# Designing an antibody Fv against a Prochlorococcus thioredoxin family protein

The target, a thioredoxin family protein from Prochlorococcus (possibly one domain of it): MNSEVLILYSRKGCCLCQTLEKKLSRICLDNLNPSIELTIVDIDSKTVSLDIQMKYTNEVPVIVLDSTRLLKKIELPRVSPRLKEDMLLSWIQKNLNILYKKV

The starting Fv, with its heavy and light variable domains: VH: EVKLVESEGGLVQPGSSMKFSCTASGFTFSHRWMAWVRQVPGKGLEWVANIYPSGSLIDYLDSLKSRFIISRDNAKNILYLQMSSLKSEDTATYYCARSKQFRGLGYWGQGTTLTVSS VL: DIVMTQSQKFMSTSVGDRVSVTCKASQNIDDDLAWYQQKPGQSPKALIYSASRRYSGVPDRFTGSGSGTDFTLTINNVQSEDLAYFCQQLSSDSYTFGGGTKLEIK

Predicted starting complex, target first:
């Protein structure tokens, strides 16, 4: 499968997190360049490192690109959960273009 | 190859419960939202429910939400539909489905038949 | 839930004909509509997304049109395996289907 992953750090009961989960799961991330897989991570899960929990616990929702091609995890700018799905897809592509820039 | 395989159907009495499973392969199950859709013999398709990657976010057809429970096991790649207080109108073929581009349901199981009859 | 109405439940037609299948939404759904085909004994197949865009591998004899509340799937050169067509709204959180239109091929 795709090794480029978009992580949504989320929390149970977070309305803004739920809105983003629905929108991100509905848009066609396969059409992005590079193509991206989506993972939802509960910030309060035992599998999340203490550093990440302390960094994001009051910041969710947070979108992070976990890239094996760039060998790093990159936090994306905050995005309005009210952004329509087509605009959200475009916004993600713009951020990817910046991060994977070859020029 | 994306593959969706529903569990065996059955004949049950009104008021009974039934649980279907759908085993997924050929994609990263935990990253995708999934759906159940049913079809009464000789009639149309009826969307039943969506479940999102986390498993905690769910949408139901309003008329079914009191009796039907969708769930998923992301570790085992299984989608479930628990149906209770079954009625004769619940007689249908039930399909497990996954989205394709722009939210259309592009991947479907072969379907599994529930018959509710006295 | 948004109600999707396909007013023609059955349509008589012949191989080679051009037919139009209609679908009406109970409220504005912009272009958030998909069309599906179902052949006898098979699972549904997605044809159209975003009201007018064909999925890869779908022949150009299938054309989707409309926006808002009124939508049409036009099928040119009807074939003997063309049996049932369903619309589905994708605008709300409830992804409801129309009741379907079955072609009766003569």
């Amino acid at each position: 499968m795709n090794s480029e992953v978009l992580i949504l750090y989320s929390r149970k009961g977070c309305c803004l997190c739920q809105t983003l989960e629905k929108k991100l799961s509905r848009i066609c991330l396969d059409n992005l360049n590079p193509s991206i897989e989506l993972t939802i991570v509960d910030i309060d899960s035992k599998t999340v490192s203490l550093d990440i929990q302390m960094k994001y616990t009051n910041e969710v929702p947070v979108i992070v690109l976990d890239s094996t091609r760039l060998l790093k995890k990159i936090e994306l700018p905050r995005v309005s959960p009210r952004l329509k799905e087509d605009m959200l897809l475009s916004w993600i592509q713009k951020n990817l273009n910046i991060l994977y820039k070859k020029v | 190859e994306v593959k969706l395989v529903e569990s065996e159907g059955g004949l049950v009495q009104p008021g009974s419960s039934m649980k279907f499973s759908c085993t997924a392969s050929g994609f990263t199950f935990s990253h995708r939202w999934m759906a159940w859709v049913r079809q009464v013999p000789g009639k149309g398709l009826e969307w039943v429910a969506n479940i999102y990657p986390s498993g905690s976010l769910i949408d139901y057809l309003d008329s079914l939400k009191s009796r039907f429970i969708i769930s998923r096991d992301n570790a085992k790649n299984i989608l479930y539909l628990q149906m209770s207080s079954l009625k004769s109108e619940d007689t249908a073929t039930y399909y497990c489905a996954r989205s394709k581009q722009f939210r259309g349901l592009g991947y479907w199981g072969q379907g599994t038949t529930l018959t509710v009859s006295s | 839930d948004i109600v999707m109405t396909q007013s023609q439940k059955f349509m008589s037609t012949s191989v080679g004909d051009r037919v139009s299948v209609t679908c009406k939404a109970s409220q504005n759904i912009d272009d958030d509509l998909a069309w599906y085909q179902q052949k006898p004994g098979q699972s549904p197949k997605a044809l159209i997304y975003s009201a007018s865009r064909r999925y890869s591998g779908v022949p150009d004899r299938f054309t989707g049109s409309g926006s808002g509340t009124d939508f049409t799937l036009t099928i040119n050169n009807v074939q003997s395996e063309d049996l049932a067509y369903f619309c589905q709204q994708l605008s709300s959180d409830s992804y409801t289907f129309g009741g379907g239109t079955k072609l009766e091929i003569k």

The site spanned a target helix carrying Q18, E21, K22, S25 and R26, the following stretch through D30, a strand from E37 to I40, and E85 on another helix. Heavy CDR-H1 reached the strand, CDR-H2 lay along the first helix, and CDR-H3 approached R26, C28 and E85. Light CDR-L3 met target K22 and R26.

All structures and binding outcomes here were computed rather than measured. Numbering is sequential along each chain, not by an antibody scheme. Each design was compared with the parent sequence, meaning the best one up to that point.

## 1. Heavy Q101E

The heavy Q101E change was predicted to help binding. In CDR-H3, the glutamine had rested against target C28, whereas the glutamate only grazed it. Heavy R103 also came close to the like-charged target R26. These contacts did not explain the gain, although an added negative charge may have suited a loop facing an arginine. The mutation entered the parent sequence.

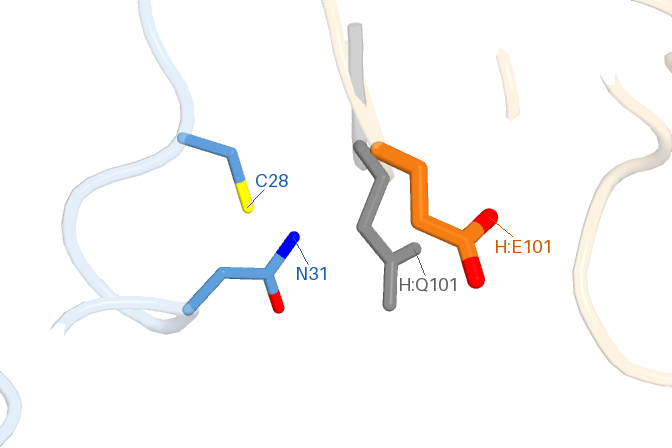
Heavy Q101E near target C28 and N31, with the old side chain gray, the new one orange and target residues blue. These views use one predicted model apiece and draw its polar contacts as dashes; the text counts only contacts that most of the models share.

## 2. Heavy R103D

Under heavy R103D, the predicted affinity moved sharply downward. This CDR-H3 arginine had lain against target R26 and E85 and formed a salt bridge with E85. With aspartate, the Fv could not be placed reliably. Losing the bridge and bringing an acid toward E85 probably outweighed any relief of repulsion from R26. Arginine stayed.

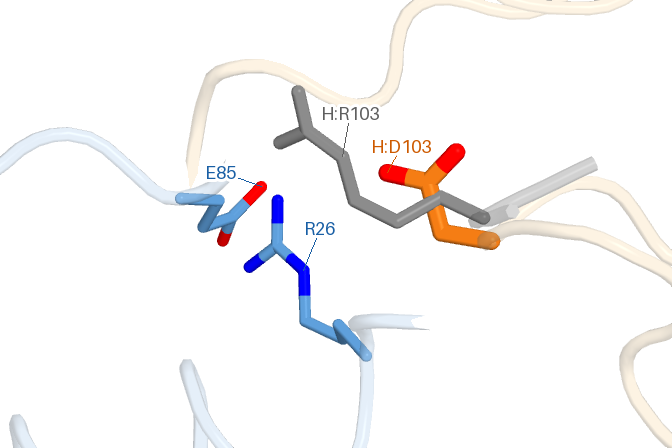
Heavy R103D with target R26 and E85.

## 3. Heavy K100G

With heavy K100G engineered in, the target was expected to find the Fv a tighter partner. The CDR-H3 lysine had only brushed target C28, and the glycine only brushed target R26. The larger changes lay elsewhere. Heavy F102 settled against target D86, heavy R32 traded its salt bridge with target D30 for a hydrogen bond to the target I27 backbone, and heavy Y52 let go of target R26.

Removing a long, positive side chain may have let the loop seat better. The mutation was carried forward.

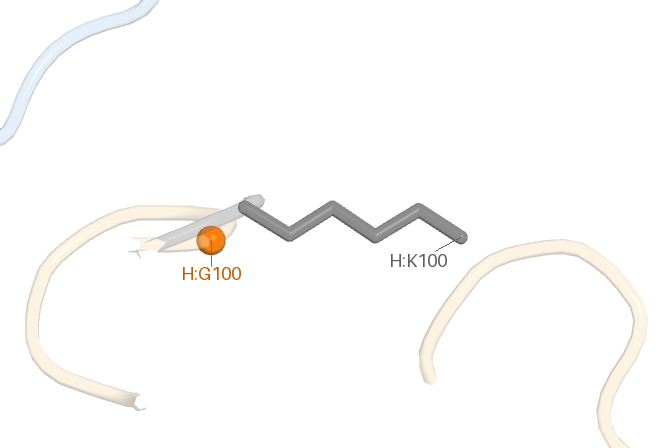
Heavy K100G, with the old binder laid onto the new pose and no target residue close enough to draw.

## 4. Heavy H31N

The heavy H31N change improved predicted binding. In CDR-H1, the histidine had touched target L29, E37 and L38 and hydrogen-bonded to the L38 backbone. Asparagine kept that bond and the L29 and E37 contacts, and added hydrogen bonds to target D30 and the I36 backbone. Its compact amide can both donate and accept, which probably suited these exposed backbone groups.

Nearby, heavy T28 met target E37, heavy S30 hydrogen-bonded to it, and heavy P53 reached target L38, while heavy R32 lost its bond to target I27. The mutation joined the parent sequence.

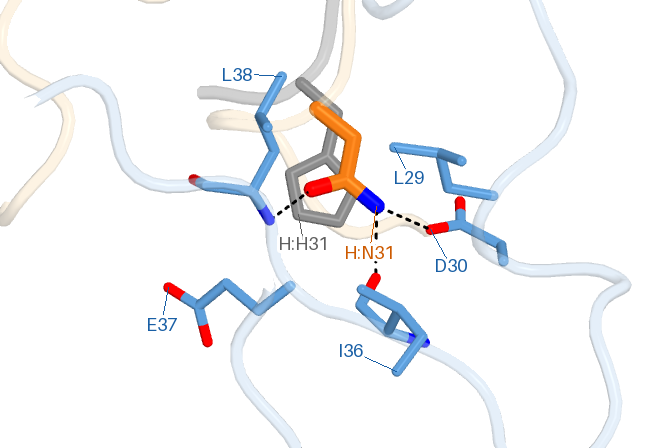
Heavy H31N among target L29, D30, I36, E37 and L38.

## 5. Heavy S54D

Under heavy S54D, the computed affinity fell steeply. The CDR-H2 serine had hydrogen-bonded to target E21 through both backbone and side chain while touching target I40. The aspartate design had no dependable binding position. A larger, negative group probably fitted poorly between a glutamate and a hydrophobic residue. Serine was retained.

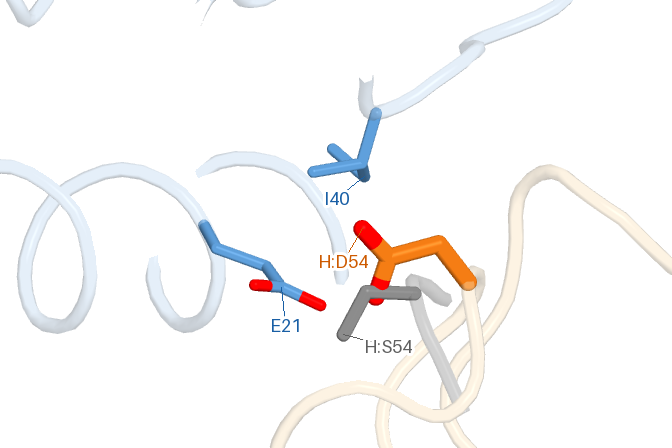
Heavy S54D laid onto the earlier design's pose, with target E21 and I40.

## 6. Light Y95E

Engineering in light Y95E gave the target a tighter partner, by prediction. The CDR-L3 tyrosine had hydrogen-bonded to target R26, but the glutamate made no lasting target contact. Direct contacts therefore did not account for the gain, though longer-range attraction to target K22 and R26 was plausible. The mutation was kept.

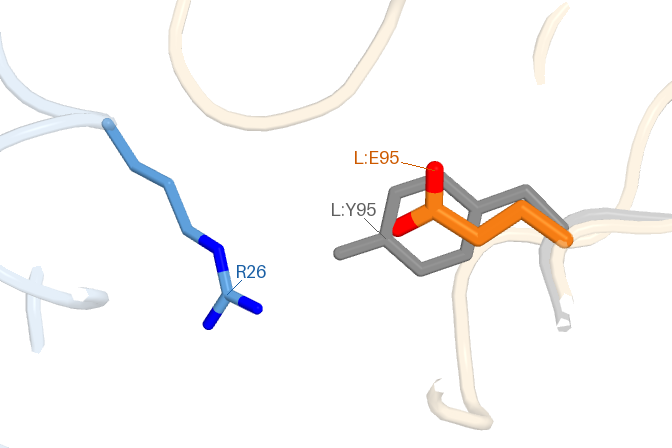
Light Y95E with target R26.

## 7. Heavy S54N

The heavy S54N change was predicted to hurt binding badly. Replacing the serine that held target E21 and touched target I40 again left the Fv without a reliable placement. Since asparagine is neutral, charge alone could not explain both results at this position. More likely, the spot required serine's small size or its hydroxyl geometry. The parent sequence stood.

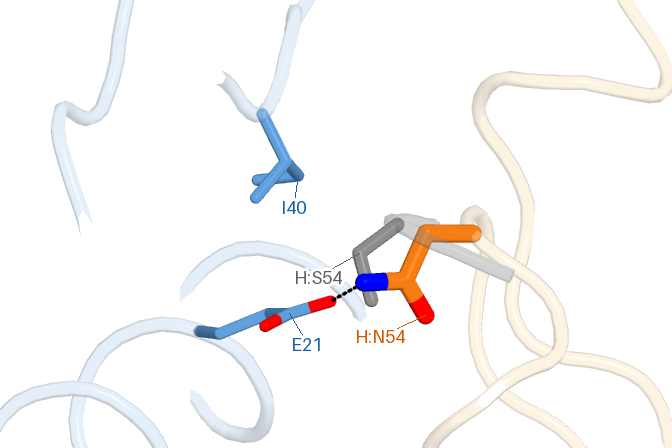
Heavy S54N with target E21 and I40.

## 8. Heavy F102Y

Under heavy F102Y, the predicted affinity hardly moved. The CDR-H3 phenylalanine had lain against target I27 and D86, whereas tyrosine lay against target E85. One set of ring contacts apparently substituted for another, and the added hydroxyl found no hydrogen bond to the target. Phenylalanine remained.

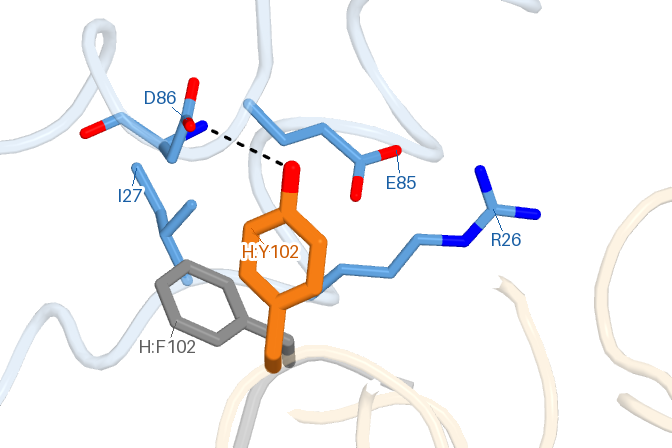
Heavy F102Y near target R26, I27, E85 and D86.

## 9. Heavy G55N

With heavy G55N built in, the target was expected to find the Fv a looser partner. The CDR-H2 glycine had grazed target E21, and asparagine held no consistent target contact. The heavy T28 backbone gained a hydrogen bond to target D30, and heavy N31 touched target E37. The contacts left the loss unexplained, but glycine may have supported the turn beside heavy S54. The mutation was dropped.

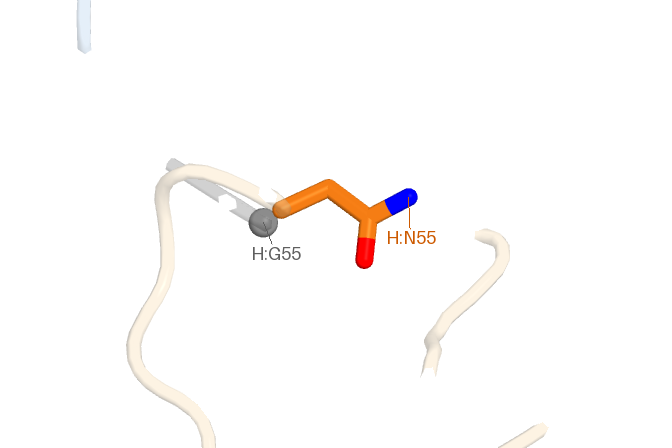
Heavy G55N, with no target residue close enough to draw.

## 10. Heavy R103A

The heavy R103A change greatly weakened predicted binding. Alanine gave up the arginine's salt bridge with target E85 and its contact with target R26. Light E95 gained a salt bridge with R26. Heavy S30 lost its bond to target E37, and heavy N31 shifted from target L29 toward E37 and L38.

Alanine introduces no repulsion, so this design and heavy R103D together suggested that the arginine itself was valuable. It was retained.

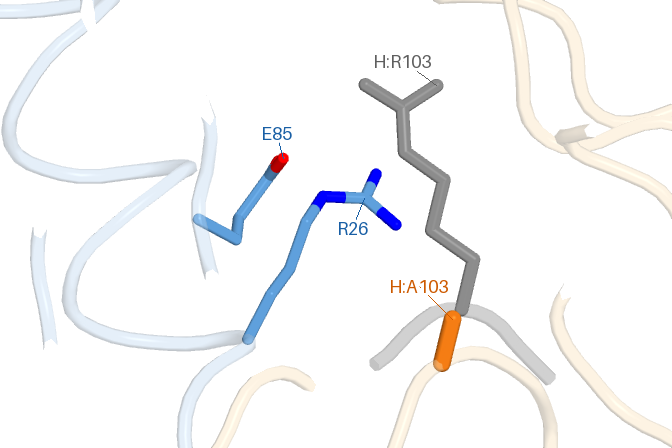
Heavy R103A with target R26 and E85.

## 11. Heavy L57D

Under heavy L57D, the modelled affinity dropped a long way. The CDR-H2 leucine had covered target Q18, E21 and K22, and with aspartate no trustworthy complex emerged. Those polar residues have hydrocarbon stems against which leucine can lie. Aspartate probably lost that cover while placing a like charge beside E21. Leucine stayed.

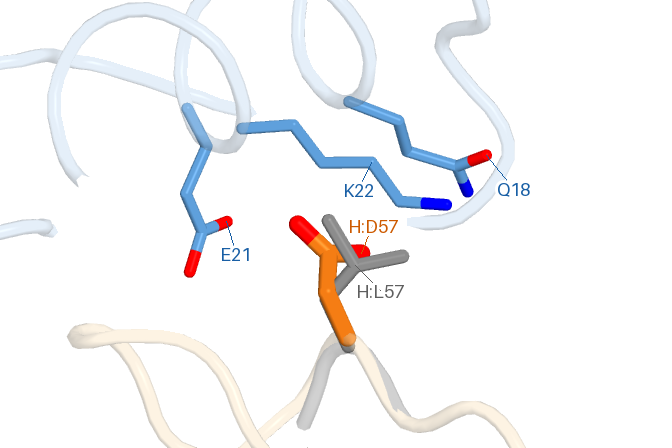
Heavy L57D laid onto the earlier design's pose, with target Q18, E21 and K22.

## 12. Heavy S30Y

Engineering in heavy S30Y left the target with a much looser predicted partner. Tyrosine preserved the CDR-H1 serine's hydrogen bond to target E37 and added ring contacts with E37 and L38. Heavy N31 gained contact with target L38, and heavy Y52 bonded to target R26.

However, heavy N31 lost target L29 and its bond to the I36 backbone, and heavy P53 lost target L38. The bulky ring seemed to gain its contacts by displacing its neighbours, and it was not kept.

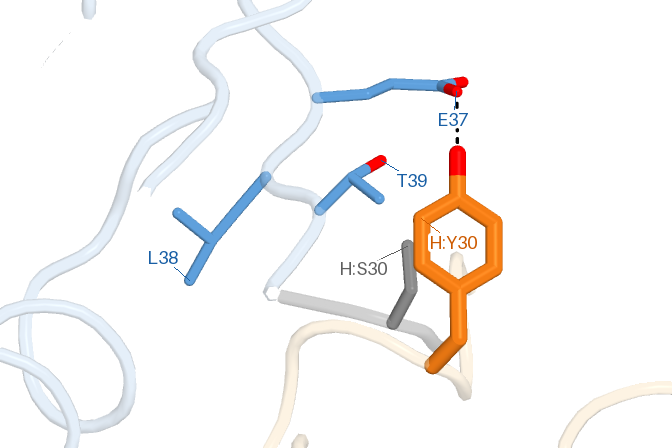
Heavy S30Y with target E37, L38 and T39.

## 13. Heavy D59K

The heavy D59K change was predicted to hurt binding severely. The CDR-H2 aspartate had formed a salt bridge with target K22, whereas lysine found no stable target contact and presumably repelled it. Heavy R103 also slipped off target R26. New contacts from heavy Y52 and light E95 to R26, and from heavy F102 to target L89, did not compensate. Aspartate remained.

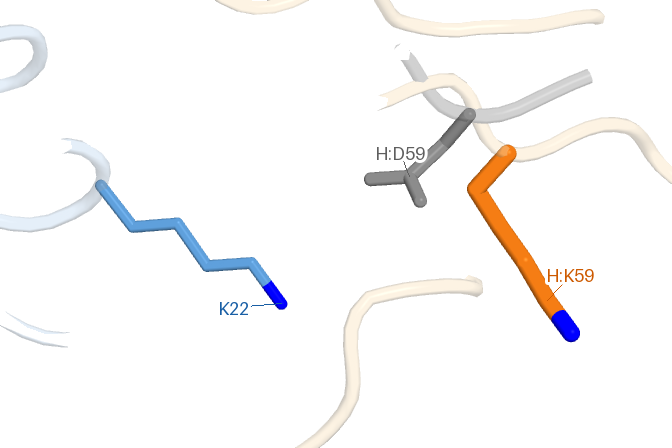
Heavy D59K with target K22.

## 14. Heavy S99Q

Under heavy S99Q, the computed affinity moved far downward. The CDR-H3 serine had scarcely reached target S25. Glutamine hydrogen-bonded to the target R26 backbone, and heavy Y52 also bonded to R26, but the Fv shifted. Heavy S30 lost its bond to target E37, and heavy N31 lost target L29 and I36. As with heavy S30Y, added bulk apparently disturbed the CDR-H1 network. The parent sequence was unchanged.

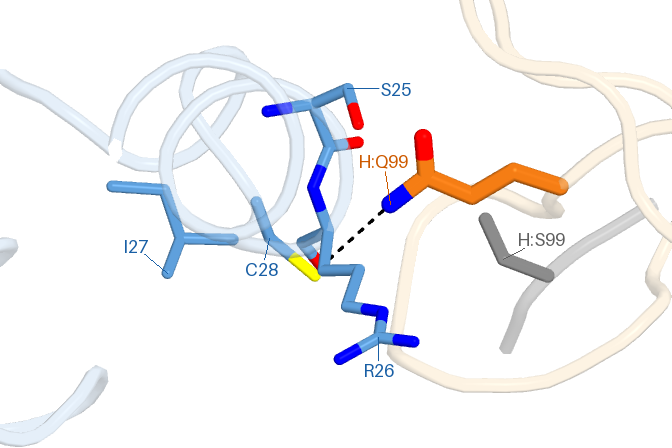
Heavy S99Q near target S25, R26, I27 and C28.

## 15. Heavy Y52H

With heavy Y52H engineered in, the target was expected to find the Fv a far looser partner. The CDR-H2 tyrosine had lain across target E21 and K22, and the histidine design could not be positioned with confidence. The smaller, more polar ring probably covered this helix face less well. Tyrosine was kept.

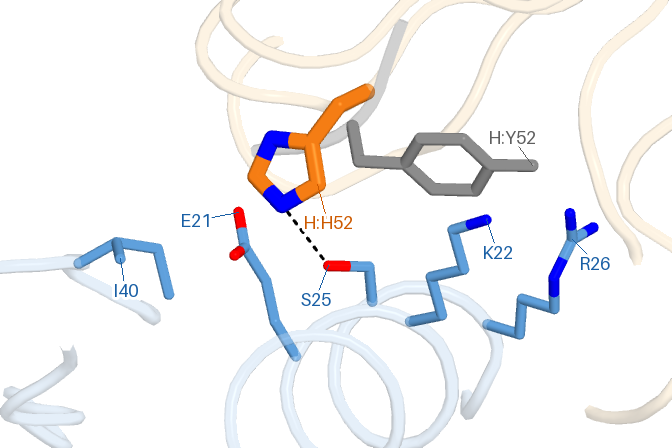
Heavy Y52H with target E21, K22, S25, R26 and I40.

## The resulting Fv and what the target wants

The best design came from design 6 and combined heavy H31N, K100G and Q101E with light Y95E. It was predicted to bind far better than the starting Fv, through a confidently modelled interface.

Its sequence: VH: EVKLVESEGGLVQPGSSMKFSCTASGFTFSNRWMAWVRQVPGKGLEWVANIYPSGSLIDYLDSLKSRFIISRDNAKNILYLQMSSLKSEDTATYYCARSGEFRGLGYWGQGTTLTVSS VL: DIVMTQSQKFMSTSVGDRVSVTCKASQNIDDDLAWYQQKPGQSPKALIYSASRRYSGVPDRFTGSGSGTDFTLTINNVQSEDLAYFCQQLSSDSETFGGGTKLEIK

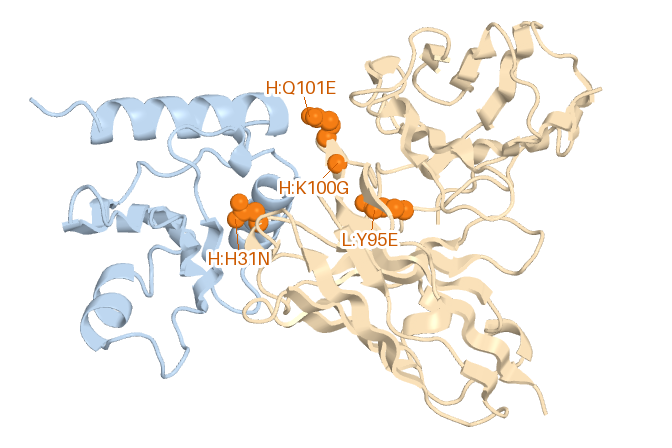
The whole final complex, with the target pale blue, the binder pale orange and side chains that differ from the start as orange spheres.

Along the target helix, the predictions favored a broad aromatic ring at heavy 52 and leucine at heavy 57 over target E21 and K22, serine at heavy 54 to hydrogen-bond with E21, and glycine at heavy 55. Heavy W33, heavy P53 and light D93 also contacted this helix but were never varied. At the target strand, the predictions favored compact polar residues, with serine at heavy 30 for target E37 and asparagine at heavy 31 for target D30 and the I36 and L38 backbone.

The favored charges were an acid at heavy 59 facing target K22 and arginine at heavy 103 reaching target E85. Glutamates at heavy 101 and light 95 and glycine at heavy 100 improved predicted binding with little direct contact, and either phenylalanine or tyrosine served at heavy 102. The predictions argued against reversing either salt-bridging charge, placing acids beside target E21, and enlarging heavy 30, 54, 55 or 99, even when the larger side chain made new contacts.